Substitutions in a minibinder against proteasome assembly chaperone 2

The target is proteasome assembly chaperone 2 from Pentapetalae, possibly a single domain of it: MEFILEDGKQLHEECSTLILPALCIGNVGQLAVDLLISSTGAERIGYLDDPCVLPCVGNDAYGPIPRGELALPLEAYDTSSNAWTLVQQRSLIVKGMTLEFAKHMADFAAASGKKQCCCAL

Starting binder: QTTPDELILRQLQRSLDFALAAGAKDPEIVIDRSKMNFSKEKSRRQFNLVVDFARANGVKLIIEN

In silico complex, binder last:
């Protein structure tokens, strides 16, 4: 899993809690992460790239005002008010790669100084 | 150091490779122009990445409004 930094941003080590969307029927976990991003004013600090997630490029229509930018499969958001890094997952995990993706995410959490991981539902 | 623009290109290439491996004969890229903000340089740059990719790979680009 590679972290790609957004222009003019930095990965904040004080954001010690990693928030992930819960894997469930429908997009409930993804909706929960979108709600947390919106309600906390979290900013996109970059992206994650991982072969365990299906590739896609689409229009970014998420949030109250469209940014006019392209959307990518794994987006990373920071909020200093809650010390959270939120990962939004906009594409499905490749069939049979759920465990490998979880291992890659755990490695990212350790490498970025995360002290806990929570699933949003 | 990978940039966000390089990641966009990787995702476009992987998406094309996936479609061809799945048996698509004439893969297409669809982009909704009404979701772009051409007053912003970043939006124009990202749109041009898609246009240039489609041209370089012989992929039909469909622009919706």
């Amino acid at each position: 899993m590679e972290f790609i930094l957004e222009d003019g941003k930095q990965l904040h080590e004080e954001c010690s809690t990693l928030i992930l969307p819960a894997l469930c029927i429908g997009n409930v976990g993804q909706l929960a992460v979108d709600l947390l991003i919106s309600s906390t004013g979290a900013e996109r600090i970059g992206y994650l790239d991982d072969p365990c997630v299906l590739p896609c490029v689409g229009n970014d229509a998420y949030g109250p005002i469209p940014r006019g930018e392209l959307a990518l499969p794994l987006e990373a958001y920071d909020t200093s008010s809650n010390a959270w890094t939120l990962v939004q997952q906009r594409s499905l995990i490749v069939k049979g790669m759920t465990l490998e993706f979880a291992k890659h995410m755990a490695d990212f959490a350790a490498a970025s100084g995360k002290k806990q991981c929570c699933c949003a539902l | 150091q990978t940039t966000p623009d390089e990641l966009i290109l990787r995702q476009l290439q992987r998406s094309l490779d996936f479609a061809l491996a799945a048996g698509a004969k004439d893969p297409e890229i669809v982009i909704d122009r009404s979701k772009m903000n051409f007053s912003k340089e970043k939006s124009r740059r990202q749109f041009n990445l898609v246009v240039d990719f489609a041209r370089a790979n012989g992929v039909k680009l469909i622009i919706e409004n």

All structures and binding effects are computed and would need confirming by experiment.

Step 1 changes Q to Y at position 11, in the binder's first helix. Q11 hydrogen-bonds to target D49 and the C56 backbone and lies against target P55, V57, L72 and P73. Once tyrosine is in place, predicted affinity is about unchanged. Y11 keeps most of the packing and bonds instead to the backbone of target L48 and D50, so one set of polar contacts may replace another. The starting design remains the reference, on which substitutions are made and judged.

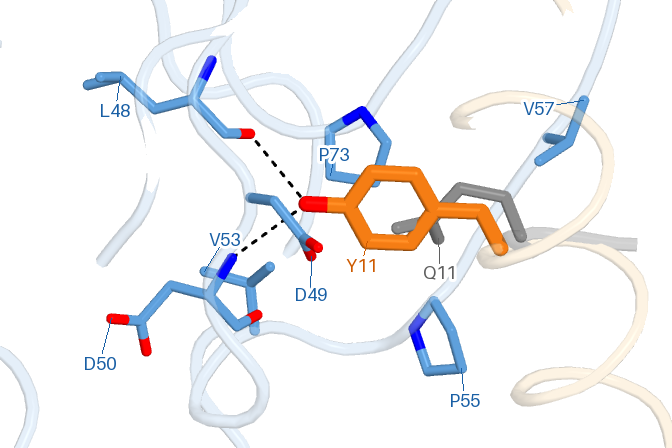
Q to Y at position 11, with the old side chain gray, the new one orange and target residues, including L48, D49, D50 and P55, blue. Here and below, any dashes link polar atoms that lie close in one sampled model; the text follows the consensus of the predictions, so the two can differ.

Step 2 combines R to V at position 14, D to T at position 32 and M to N at position 36. Binder R14 forms a salt bridge with target D49, the D32 backbone bonds to target N59, and M36 grazes target N59, G68 and L70. With these substitutions, affinity is expected to fall sharply. The binder cannot be placed reliably; losing the salt bridge may contribute, but the three effects are inseparable.

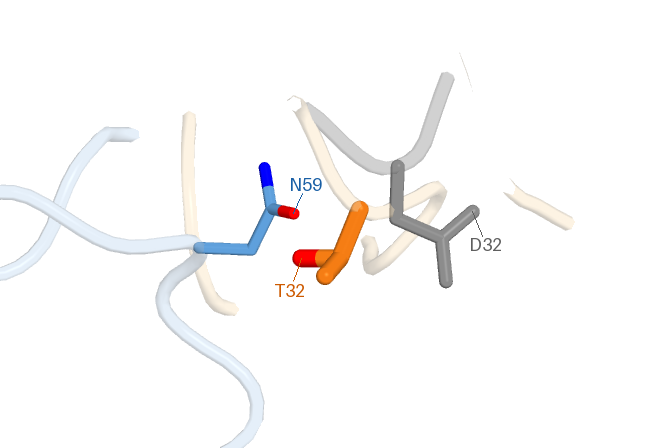
D to T at position 32, overlaid on the reference pose near target N59.

Step 3 changes M to F at position 36, the loop site that only brushes target N59, G68 and L70. The substitution is a predicted gain for binding, and this variant becomes the reference. F36 rests against target N59 and L70, although binder S15 and D32 lose hydrogen bonds. The rigid ring probably covers the nonpolar leucine better than flexible methionine does.

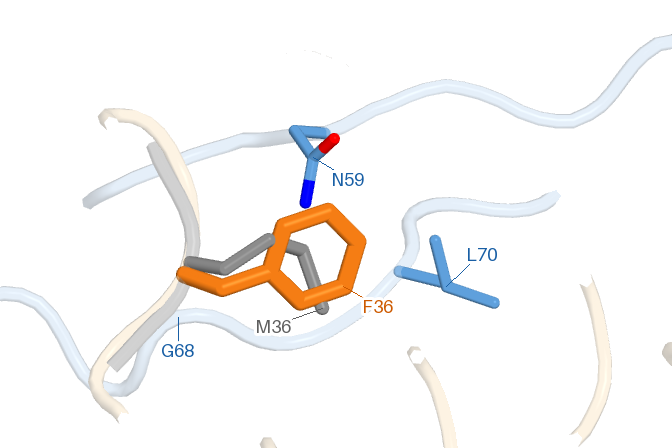
M to F at position 36, beside target N59, G68 and L70.

Step 4 combines T to V at position 3, F to M at position 36 and V to A at position 50. Binder F36 contacts target N59 and L70, while T3 and V50 lightly touch target I4 and L70, respectively. In this model, the set leaves the binder much worse at binding, with no dependable pose. Restoring methionine alone would merely recreate the starting design, so the other substitutions probably share in the loss.

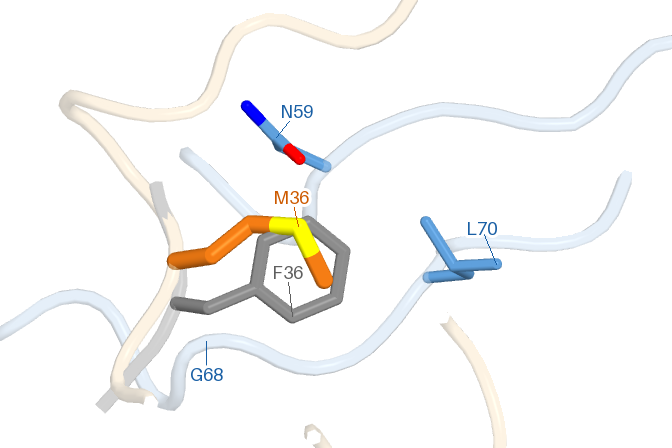
F to M at position 36, beside target N59, G68 and L70.

Step 5 changes S to D at position 43, in the binder's second helix, where serine sits against target G68 and hydrogen-bonds to its backbone. The binder is now predicted to bind far less readily. D43 only skims target R67 and G68, and binder Q46 loses its packing against target E69 and L70. Aspartate is larger, cannot donate serine's hydrogen bond and brings negative charge near target E69, any of which could unsettle this contact.

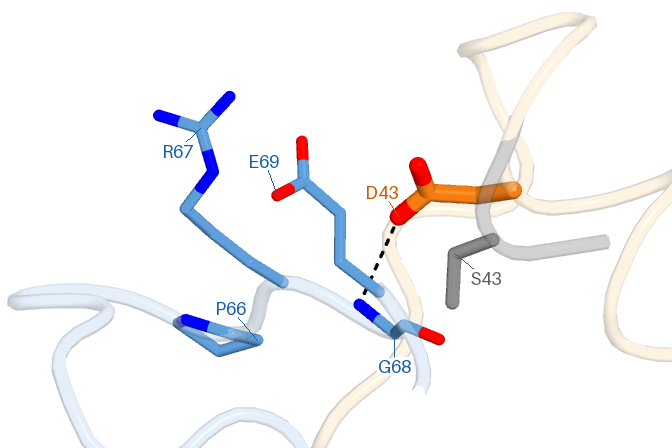
S to D at position 43, beside target R67, G68 and E69.

Step 6 changes K to R at position 40, a binder loop residue that scarcely reaches target R67. The computed effect is negligible, and lysine stays. R40 gains a salt bridge to target E69 and a hydrogen bond to the target R67 backbone, but lying against that positive arginine may cancel the benefit.

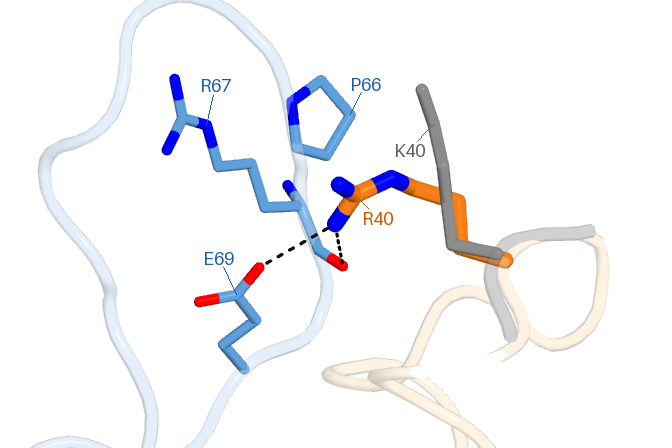
K to R at position 40, near target P66, R67 and E69.

Step 7 changes Q to H at position 46. Binder Q46 lies against target E69 and L70 and hydrogen-bonds to the latter's backbone. Once histidine is in the sequence, modelled affinity is about the same, and the reference stands. H46 reproduces these contacts, which probably explains the tolerance, and binder V50 now rests on target L70.

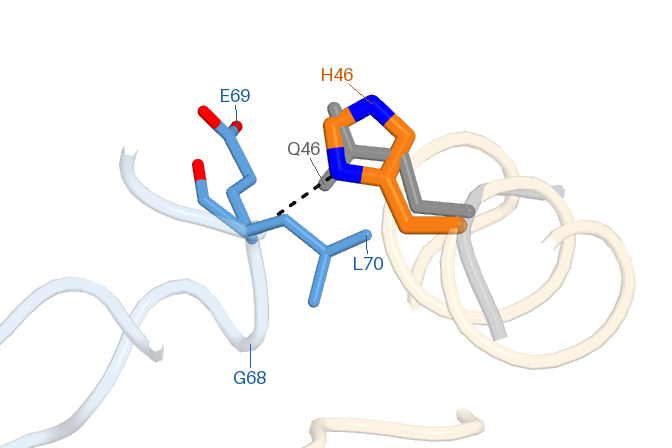
Q to H at position 46, beside target G68, E69 and L70.

Step 8 changes T to S at position 3, where the binder makes marginal contact with target I4. With serine there, affinity is expected to stay put, and the substitution is not kept. S3 is equally peripheral, suggesting that threonine's methyl group contributes little.

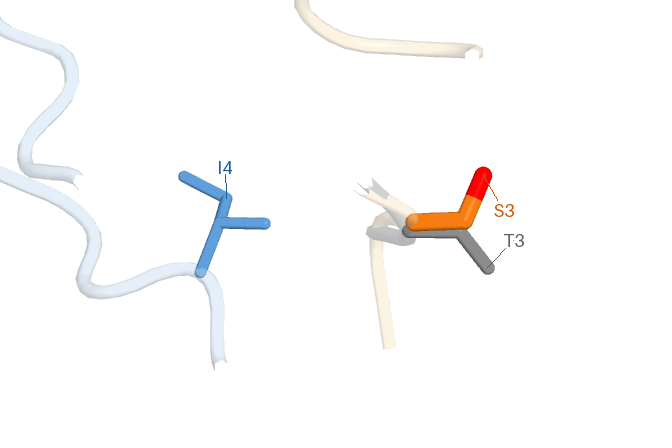
T to S at position 3, near target I4.

Step 9 combines Q to I at position 1, T to W at position 3 and P to K at position 4. Binder Q1 bonds to the target F3 backbone, T3 grazes target I4, and P4 sits on target I4 and Y47. The combination is a large predicted loss for binding. Binder W3 reaches target I4, and K4 pairs with target E69 but approaches the positive target R44. Meanwhile, binder positions 1 and 2 lose their contacts and position 4 leaves target I4, which may outweigh the additions.

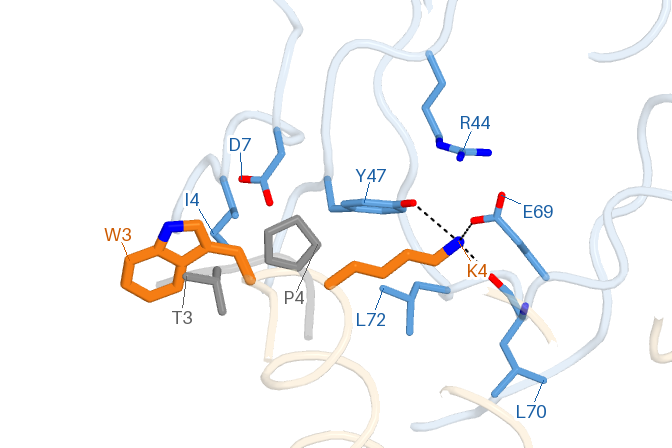
P to K at position 4 and T to W at position 3, near target I4, R44, Y47 and E69.

Step 10 combines Q to R at position 11, R to Q at position 14 and F to Y at position 36. Binder Q11 and R14 both engage target D49 and P55, and F36 meets target N59 and L70. In this model, the variant appears far worse at binding. No trustworthy pose emerges, so contacts cannot identify the cause.

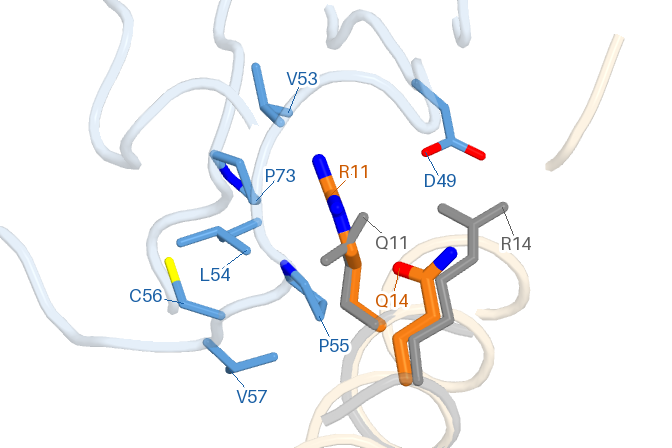
Q to R at position 11 and R to Q at position 14, overlaid on the reference pose near target D49 and P55.

Step 11 combines T to S at position 3, K to S at position 40 and Q to H at position 46. Binder T3 and K40 brush target I4 and R67, respectively, and Q46 engages target E69 and L70. The binder is now predicted to bind more readily, and all three substitutions enter the reference. S3 stays peripheral, S40 makes no lasting contact and H46 preserves glutamine's interactions, while binder K35 and V50 gain packing on target A61 and L70, respectively. Removing a positive charge near target R67 may help, since the other two substitutions are individually neutral, but S40 is untested alone.

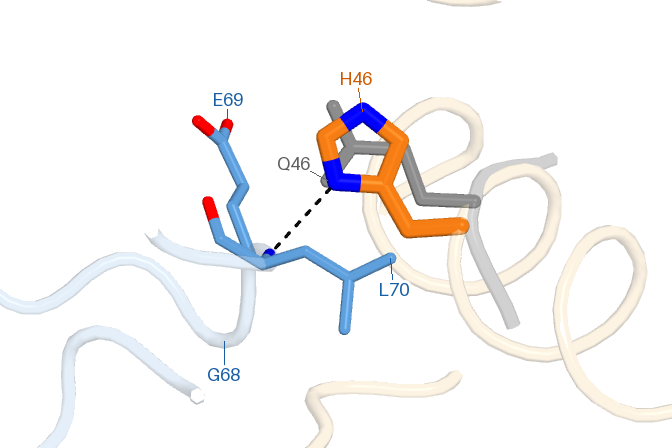
Q to H at position 46, with target G68, E69 and L70.

Step 12 combines R to F at position 10, L to F at position 12 and H to V at position 46. Binder R10 forms salt bridges with target E2 and D49, L12 touches target V57, and H46 bonds to the target L70 backbone. The computed verdict is strongly detrimental, and the binder's placement is uncertain. Lost polar interactions or crowding by the rings could be responsible.

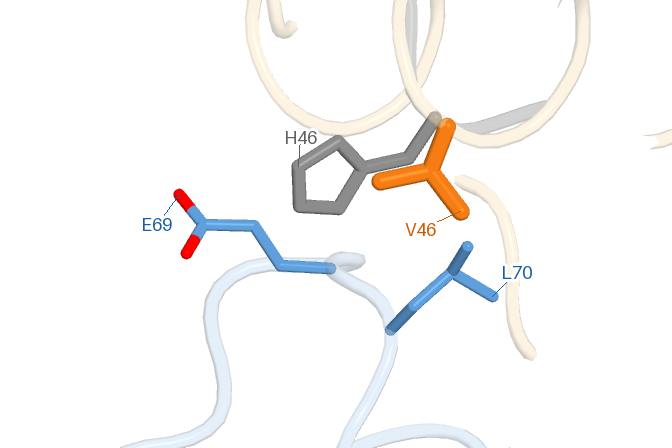
H to V at position 46, overlaid on the reference pose near target E69 and L70.

Step 13 combines R to K at position 10, K to Y at position 35 and K to Y at position 42. Binder R10 pairs with target E2 and D49, K35 lies on target N59 and A61, and K42 pairs with target E6 and E69. Once all three are in, predicted affinity is much lower, and no reliable complex is obtained. Tyrosine cannot replace the salt bridges of K42, which is one possible cause.

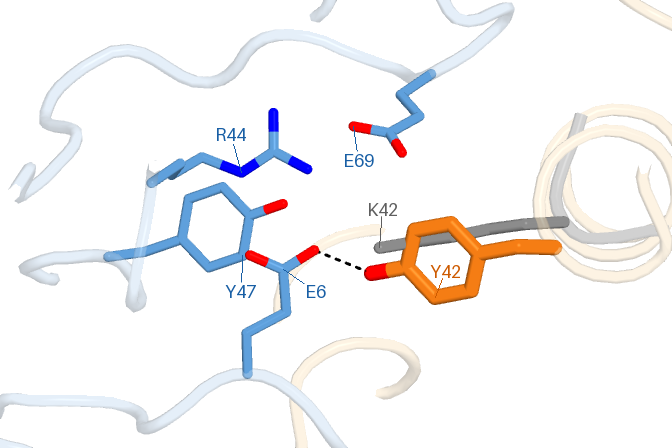
K to Y at position 42, near target E6, R44, Y47 and E69.

Step 14 changes Q to M at position 11. In the current reference, Q11 bonds to the target C56 backbone and contacts target P55, L72 and P73. With methionine, affinity is expected to decrease. M11 keeps the packing and adds target V57 but makes no hydrogen bond, and binder K35 leaves target A61. Because the tolerated tyrosine also bonds to the target backbone, a polar anchor here seems useful.

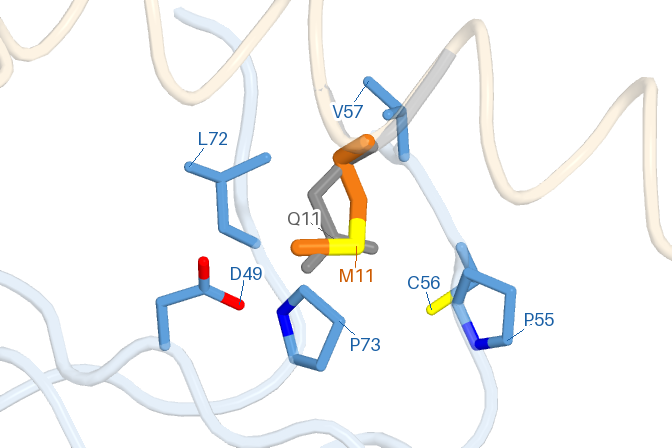
Q to M at position 11, among target P55, C56, V57, L72 and P73.

Step 15 combines R to E at position 14, F to A at position 18 and F to Y at position 36. Binder R14 pairs with target D49, while F18 and F36 cover target L54 and L70, respectively. The set is a large predicted loss for binding and yields no credible pose. Charge reversal beside target D49 and removal of the F18 ring are plausible causes, but no substitution is isolated.

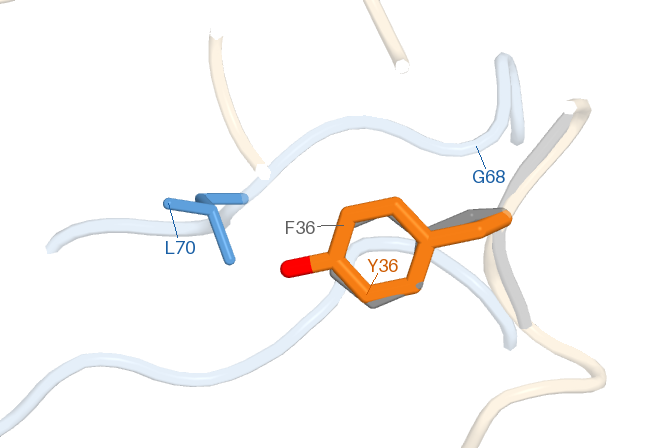
F to Y at position 36, overlaid on the reference pose near target G68 and L70.

Step 16 changes P to M at position 4, where the binder's first helix begins against target I4 and Y47. In this model, methionine leaves the binder much worse at binding. M4 retains only target Y47, and farther away binder S43 loses its hold on target G68, which binder N37 now contacts. Proline's compact, rigid ring may help seat the binder as a whole.

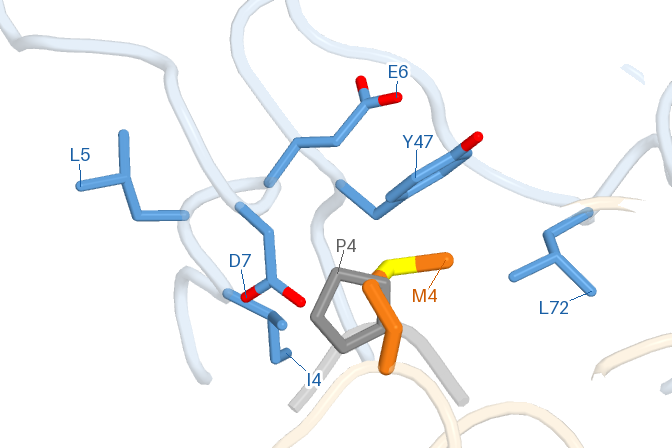
P to M at position 4, near target I4, Y47 and L72.

The best design carries F36 from step 3 and S3, S40 and H46 from step 11. Its interface is modelled with confidence, and it is predicted to bind far better than the starting design.

Final binder: QTSPDELILRQLQRSLDFALAAGAKDPEIVIDRSKFNFSSEKSRRHFNLVVDFARANGVKLIIEN

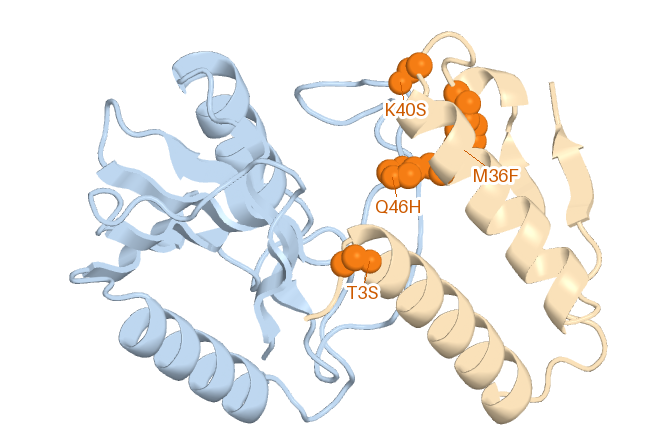
The final complex, with the target pale blue, the binder pale orange and side chains that differ from the start as orange spheres.

The predictions favor a binder that covers the target's nonpolar residues. Binder P4, L7, I8, L12 and F18 do so across target I4, Y47, L54, V57, L70 and L72, while binder F36, H46 and V50 gather around target L70. Single substitutions support proline at position 4, phenylalanine at 36, a small hydrogen-bond donor at 43, and side chains that both pack and hydrogen-bond at 11 (glutamine or tyrosine) and 46 (histidine or glutamine). Positive residues at 10, 14 and 42 complement target E2, D49, E6 and E69, although their importance is inferred only from combined substitutions. Serine suffices at 3 and 40. The predictions disfavor methionine at 4 or 11, aspartate at 43, and combinations that remove the salt bridges.